# Antibody Fv variants against an ASCH domain protein

The target is an ASCH domain protein from Bacilli: MNERKTHELKILPEYFTAVASGIKRFEIRKNDRGYNVGDILRLNEYENGKYTGNVHVVEITYITDYAQQDNFVVLGIK

The starting Fv, numbered sequentially along its heavy (H:) and light (L:) chains, with target residues left unprefixed, is: VH: EVQLVQSGAEVKKPGESLKISCKGSGYTFTKYYIGWVRQMPGKGLEWMGDIYPKYSDKYYSEKFKVQVTISADKSISTAYLQWSSLKASDTAMYYCARQTEPDLKPLAYWGQGTLVTVSS VL: DIVMTQTPLSLSVTPGQPASISCRSSQSLVDVLGTNELHWYLQKPGQSPQLLIYEAKRRFEGVPDRFSGSGSGTDFTLKISRVEAEDVGVYYCMQSVDPPYTFGQGTKVEIK

Every structure and binding outcome here is a computational prediction, not a measurement.

## The CDR3 loops

What happens when H:Asp103→Arg in CDR-H3 is paired with L:Val97→Thr in CDR-L3? The mutant ranks far worse than the starting design, which remains the baseline. The aspartate lies against Glu8 and Leu9 and hydrogen-bonds to the Lys10 backbone, while the valine's backbone bonds to Lys30. A long, positive arginine may be unwelcome beside Lys10, but the mutant cannot be placed reliably, and neither replacement can be blamed alone.

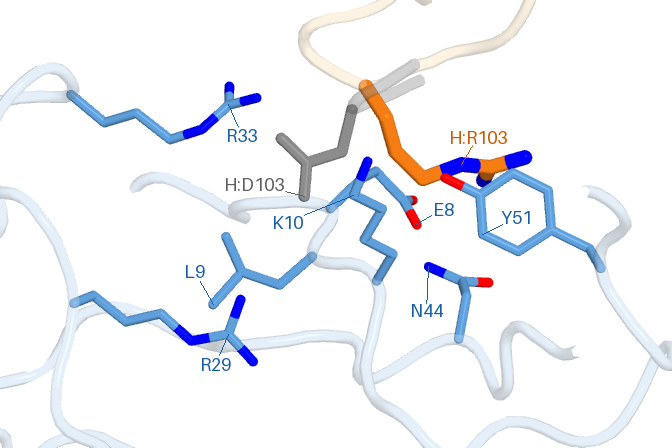
H:Asp103→Arg, overlaid on the baseline pose near Glu8, Leu9, Lys10 and Arg29, with the old side chain gray, the new one orange and target residues blue. The close-ups each come from a single predicted structure, whose polar contacts are dashed; the description keeps to bonds found in a majority of the models.

Does swapping isomers, H:Leu104→Ile, matter in CDR-H3? This mutant comes out far behind in the prediction. Leucine rests against the rings of Tyr46 and Tyr51. Isoleucine is similarly hydrophobic and branches closer to the backbone, but with no dependable model of the complex, the drop goes unexplained.

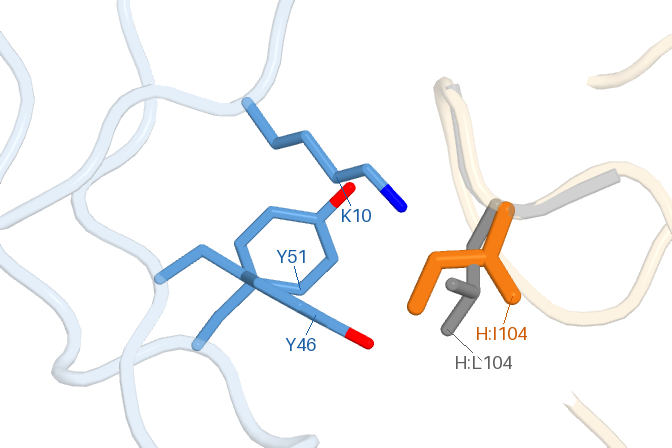
H:Leu104→Ile beside Lys10, Tyr46 and Tyr51.

## The light chain around Tyr46 and Gly49

How does a framework replacement, L:Tyr54→Arg, fare? It underperforms badly in silico. The tyrosine hydrogen-bonds to the backbone of Gly49 in a target loop. Its rigid ring may position that bond in a way flexible arginine cannot, though the mutant's binding geometry is too uncertain to tell.

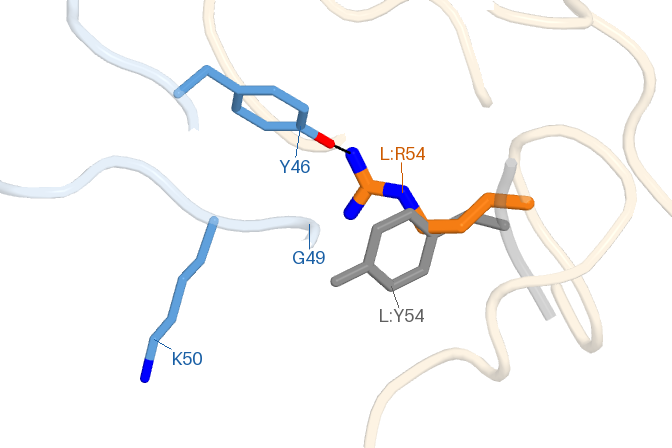
L:Tyr54→Arg with Tyr46, Gly49 and Lys50.

What does L:Thr35→Ile do in CDR-L1? It is predicted to strengthen binding greatly, and the mutant becomes the baseline. Threonine only grazes Lys10, whereas isoleucine settles against Tyr46. Elsewhere, H:Asp103 gains packing on Lys10, and L:Arg58 loses its hydrogen bond to the Asn48 backbone. Covering an aromatic ring with a larger, nonpolar side chain plausibly outweighs that loss.

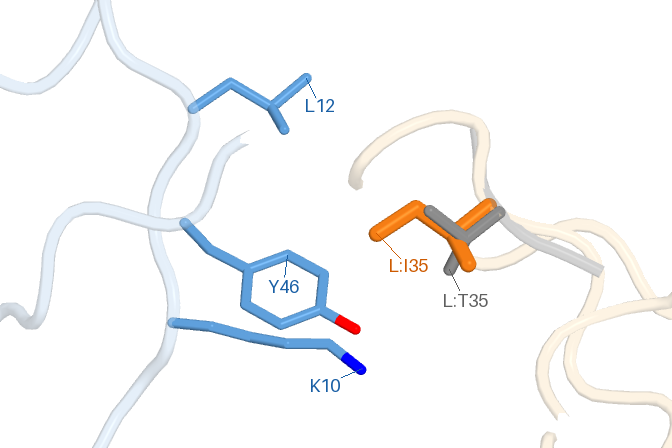
L:Thr35→Ile among Lys10, Leu12 and Tyr46.

And L:Arg58→Tyr in CDR-L2? The mutant ranks better, so this replacement joins L:Ile35 in the baseline. Both side chains lie against Asn48 and Gly49, so the contacts alone do not explain the gain. A flat ring may cover this loop at less cost in flexibility.

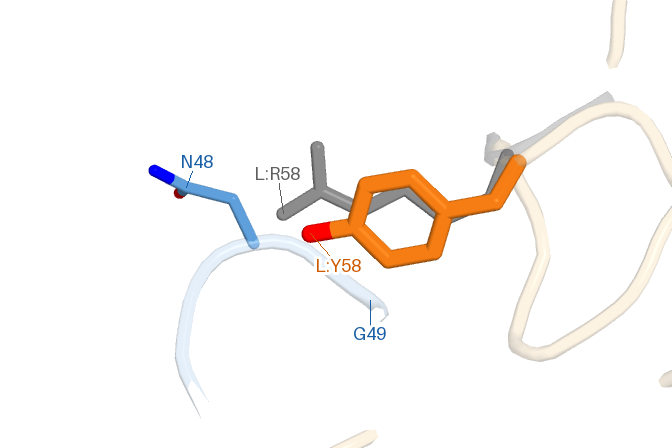
L:Arg58→Tyr next to Asn48 and Gly49.

## The light chain at Phe72 and Lys30

Does the extra carbon of L:Val32→Ile in CDR-L1 register? The ranking hardly moves, and valine stays. Either residue leans on Phe72, suggesting that the smaller one already supplies what this hydrophobic contact needs.

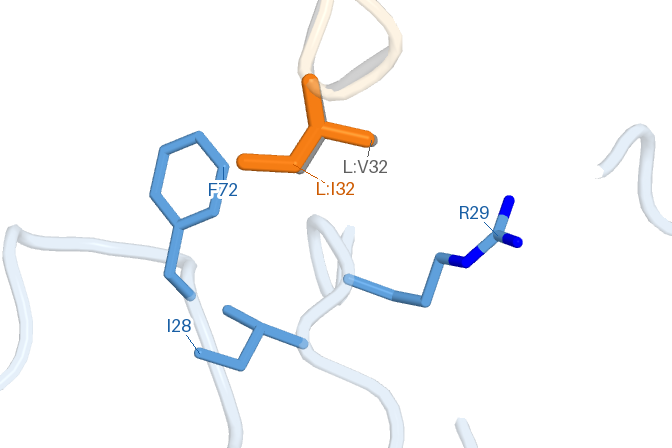
L:Val32→Ile with Ile28, Arg29 and Phe72.

What about L:Val97→Thr together with L:Tyr101→Trp, both in CDR-L3? The pair finishes about level with the baseline and is not kept. The valine now only brushes Lys30, and threonine restores the backbone hydrogen bond. Tryptophan, however, gives up tyrosine's bond to Arg33 and merely skims that residue and Asp32. The effects may cancel, or both may be small.

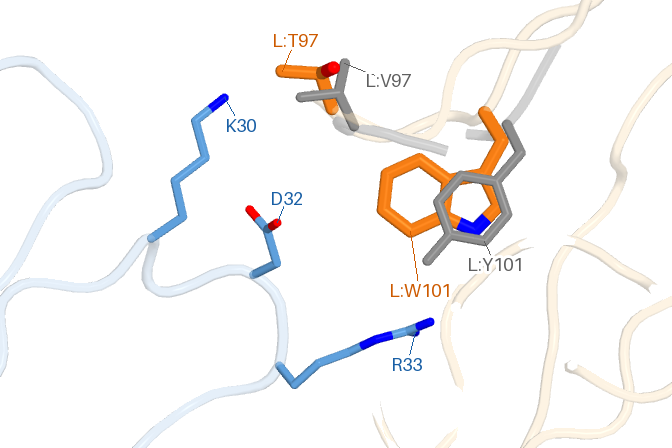
L:Val97→Thr and L:Tyr101→Trp near Lys30, Asp32 and Arg33.

## The strand from Lys5 to Lys10

How do H:Tyr33→Ile in CDR-H1 and H:Asp103→Phe in CDR-H3 perform together? The mutant is inferior by the score. Isoleucine scarcely reaches Arg33, on which the tyrosine rests. Phenylalanine keeps the packing along Glu8 to Lys10 and extends to Asn44, Tyr46 and Tyr51, but the hydrogen bonds with Lys10 vanish, as does the bond from the H:Pro102 backbone to Tyr51. Broader contact apparently fails to repay these losses, though either replacement could be responsible.

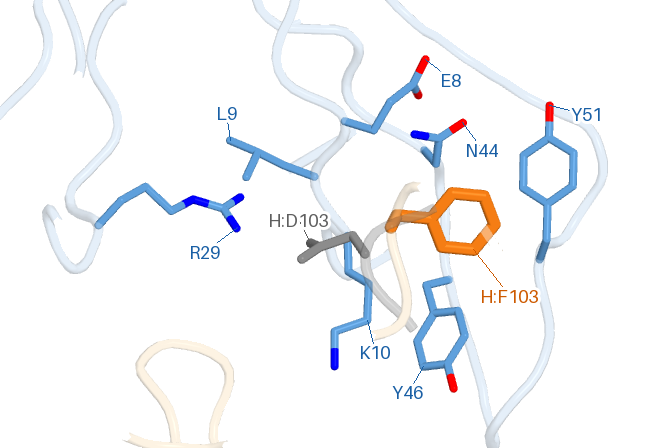
H:Asp103→Phe amid Glu8, Leu9, Lys10, Asn44, Tyr46 and Tyr51.

What follows from H:Tyr55→Val in CDR-H2? Predicted binding weakens sharply. Valine still touches Glu3 and Lys5, but its side chain cannot reproduce tyrosine's hydrogen bond to the Thr6 backbone. The H:Asp103 backbone also loses its bond to Lys10. Other heavy-chain tyrosines pick up contacts with Lys5, evidently without compensating.

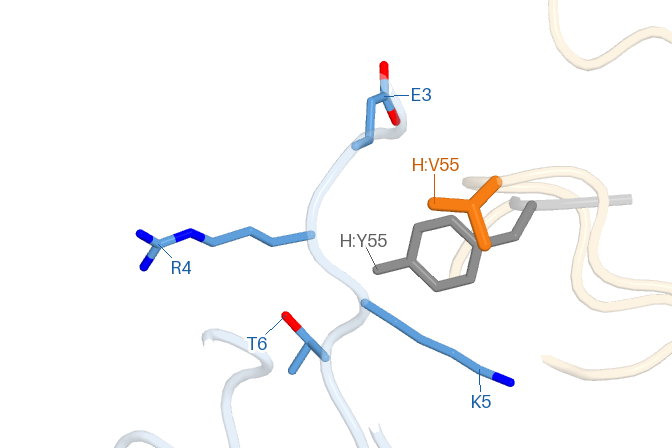
H:Tyr55→Val alongside Glu3, Arg4, Lys5 and Thr6.

What if a CDR-L2 acid is shortened by L:Glu55→Asp? The result is roughly a tie, and glutamate stays. Aspartate keeps the hydrogen bond to Tyr46 but loses the packing there and the salt bridge to Lys10. L:Asp31 now pairs with that lysine, so a neighboring acid may be filling in.

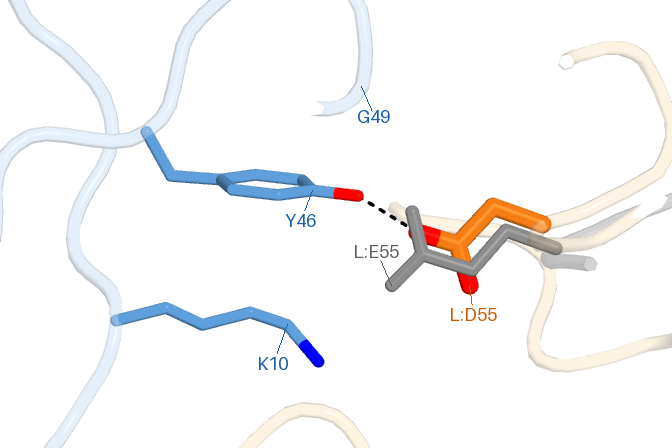
L:Glu55→Asp with Lys10, Tyr46 and Gly49.

How does a larger ring, H:Tyr55→Trp, compare? It ranks worse than the baseline. Tryptophan lies against Lys5 and Thr6 instead of Glu3 and Lys5, without bonding to the Thr6 backbone, and H:Glu101 loses its packing on Tyr51. Aromatic bulk seems an incomplete substitute for a well-placed hydroxyl.

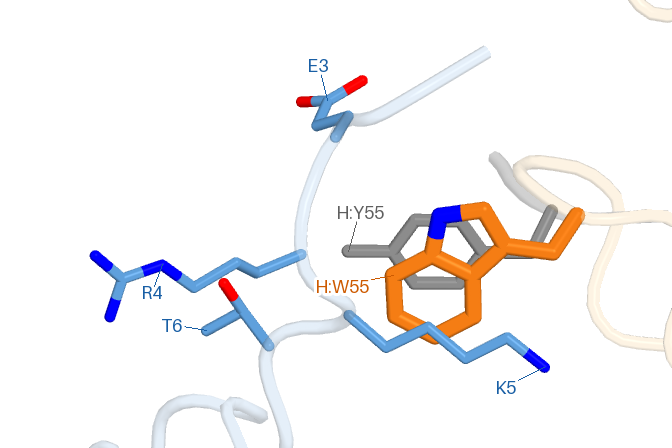
H:Tyr55→Trp beside the stretch from Glu3 to Thr6.

Where does H:Tyr55→Asn land when combined with L:Val32→Tyr? It comes out far behind in the prediction. Asparagine is polar but short, making only glancing contact with Glu3 and Lys5 and no bond to Thr6. The new light-chain tyrosine meets Ile28 instead of Phe72, and the H:Asp103 backbone loses its bond to Lys10. The two replacements' shares cannot be separated.

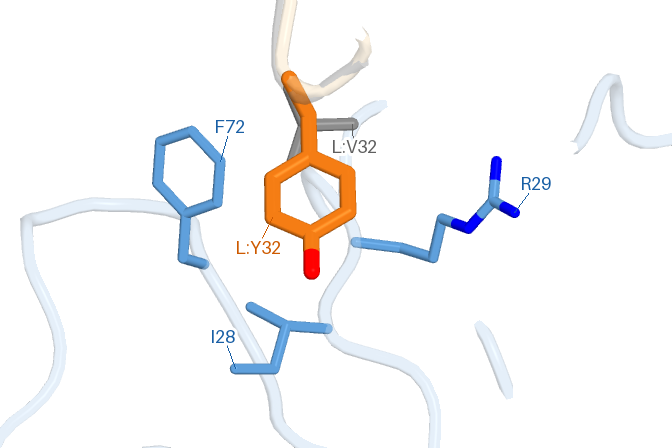
L:Val32→Tyr near Ile28, Arg29 and Phe72.

## The contacts at Lys30 and Thr6

Does adding a negative charge to CDR-L3, through L:Val97→Asp, change anything? Predicted binding is essentially unchanged, and the baseline stands. Where valine hardly meets Lys30, aspartate makes both a backbone hydrogen bond and a salt bridge. The cost of stripping water from the charges may offset their attraction.

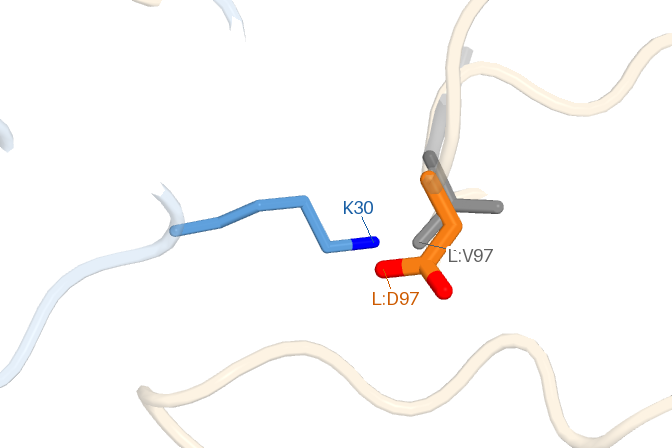
L:Val97→Asp next to Lys30.

What if a side chain is removed outright, as in H:Tyr55→Gly? The mutant underperforms in silico. Glycine keeps no lasting contact with the target, forfeiting Glu3, Lys5 and Thr6. Every replacement at this position loses the Thr6 hydrogen bond, making that a likely common cause, although it does not explain why valine suffers more than glycine.

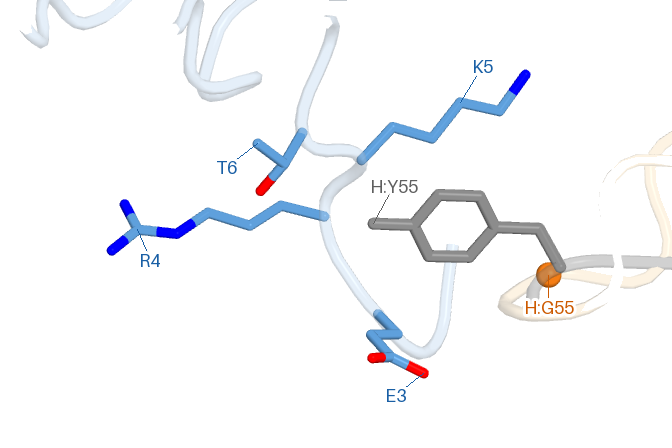
H:Tyr55→Gly with Glu3, Arg4, Lys5 and Thr6.

## CDR-H3 and the nearby light-chain loops

What comes of pairing H:Glu101→Leu with H:Leu104→Ile? The mutant outperforms the baseline in silico, and both replacements are carried forward. H:Leu101 lies on Tyr51 as glutamate does, but brings no charge to the ring. H:Ile104 sits against Tyr46 and Tyr51, which H:Leu104 only skims in the outgoing baseline. A better hydrophobic fit is plausible. Yet the same isoleucine alone does very poorly in the starting design, so its effect appears to depend on H:Leu101, the light-chain changes, or both.

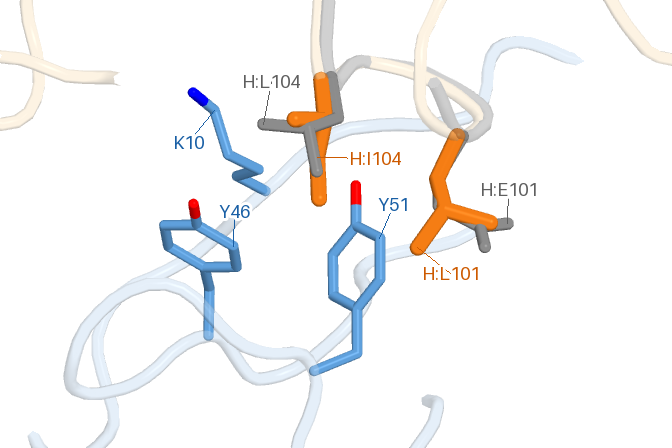
H:Glu101→Leu and H:Leu104→Ile with Lys10, Tyr46 and Tyr51.

How does the loop respond to H:Pro102→His? This replacement is predicted to weaken binding. Histidine preserves the contact with Glu8 but loses the backbone hydrogen bond to Tyr51, and H:Asp103 no longer rests on Glu8. Proline's constrained ring probably holds the loop in a shape suited to both interactions.

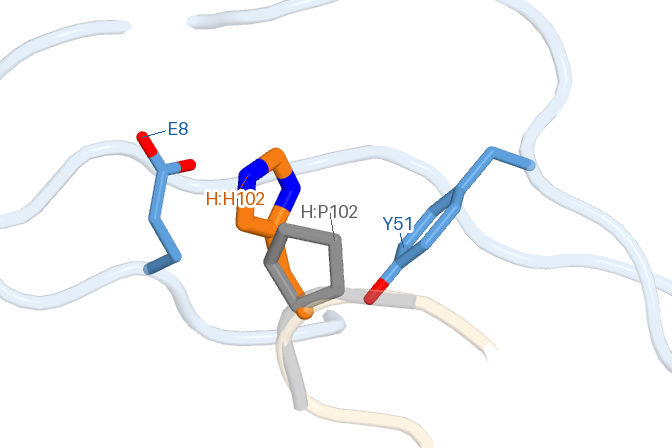
H:Pro102→His near Glu8 and Tyr51.

What happens when two hydrophobic residues become charged, with H:Ile104→Lys and, in CDR-L1, L:Leu33→Glu? The mutant is far inferior by the score. Lysine leaves Tyr46 and Tyr51 for a salt bridge with Asp32, close to the positive Lys30. Glutamate trades leucine's Lys10 contact for Ile11, stays against Leu12 and bonds to its backbone, and pairs with Arg29, but approaches the negative Glu27. The CDR-H3 backbone also loses bonds to Tyr51 and Lys10. Lost packing and repulsion may outweigh the new bridges, though neither replacement is tested alone.

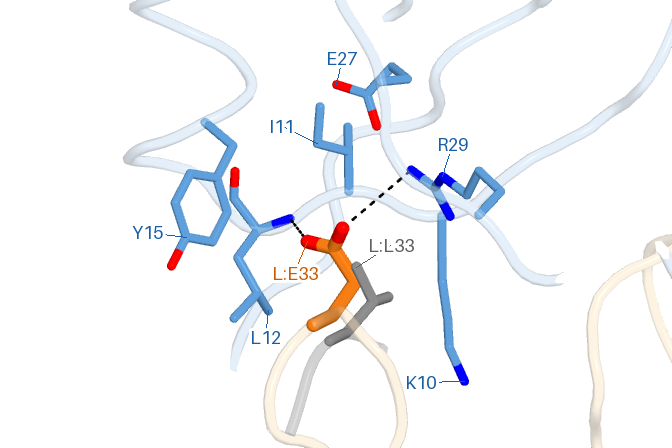
L:Leu33→Glu among Lys10, Ile11, Leu12, Glu27 and Arg29.

What is the effect of L:Pro99→Lys in CDR-L3? The mutant ranks about the same and is not adopted. Proline touches Asp32, while lysine finds no stable partner. Arg33 loses its contacts with H:Tyr33, H:Asp50 and L:Tyr101 and pairs with H:Asp103 instead, while H:Lys105 bridges to Asp32 despite nearing Arg33. This polar patch seems to allow more than one arrangement.

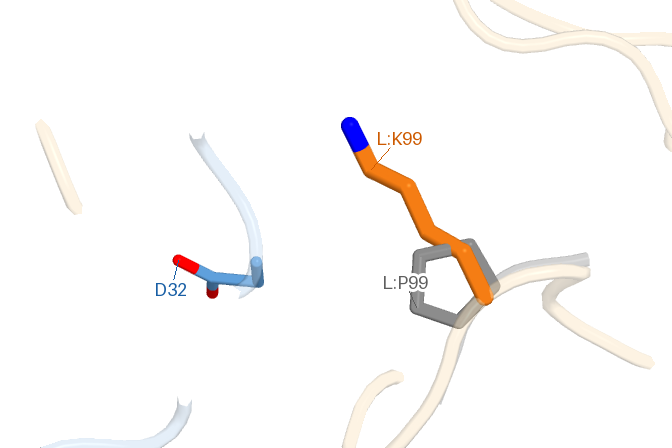
L:Pro99→Lys beside Asp32.

## The whole interface

The best design of the series carries L:Thr35→Ile, L:Arg58→Tyr, H:Glu101→Leu and H:Leu104→Ile. It ranks far better than the start, and its interface is modelled with confidence.

Its sequence is: VH: EVQLVQSGAEVKKPGESLKISCKGSGYTFTKYYIGWVRQMPGKGLEWMGDIYPKYSDKYYSEKFKVQVTISADKSISTAYLQWSSLKASDTAMYYCARQTLPDIKPLAYWGQGTLVTVSS VL: DIVMTQTPLSLSVTPGQPASISCRSSQSLVDVLGINELHWYLQKPGQSPQLLIYEAKYRFEGVPDRFSGSGSGTDFTLKISRVEAEDVGVYYCMQSVDPPYTFGQGTKVEIK

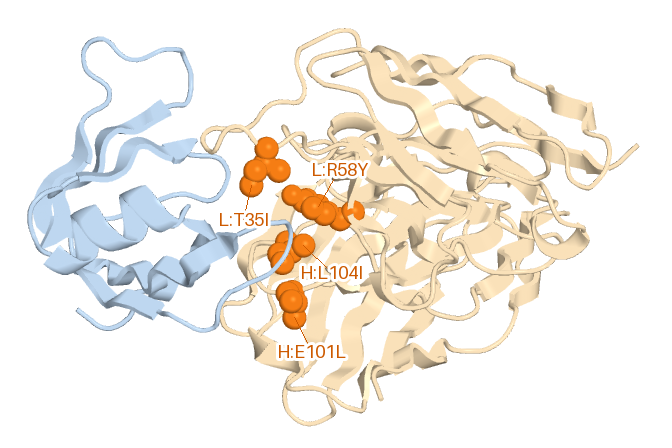
The final complex, with the target pale blue, the binder pale orange and side chains that differ from the start as orange spheres.

The predictions favor nonpolar side chains against the target's Tyr46 and Tyr51. L:Ile35 has the clearest support, while H:Leu101 and H:Ile104 are supported only as a pair. At the adjoining loop of Asn48 and Gly49, tyrosine is preferred to arginine at both L:54 and L:58.

Along the strand from Lys5 to Lys10, they favor precise hydrogen bonding: H:Tyr55 to the Thr6 backbone and H:Asp103 to the Lys10 backbone, with H:Pro102 alongside bonding to Tyr51. Acids meet the target's positive residues, with H:Asp57 at Lys5, L:Glu37 and L:Glu55 at Lys10, L:Asp98 at Lys30 and H:Asp50 at Arg33. There is latitude for valine or isoleucine at L:32, either acid at L:55, and some variation in CDR-L3.

The predictions argue against replacing H:Tyr55 or H:Pro102 and, less directly, against bulky residues at H:103 or charges at H:104 and L:33 together. Above all, they favor keeping the existing hydrogen bonds and hydrophobic packing over trading them for extra salt bridges or broader contact.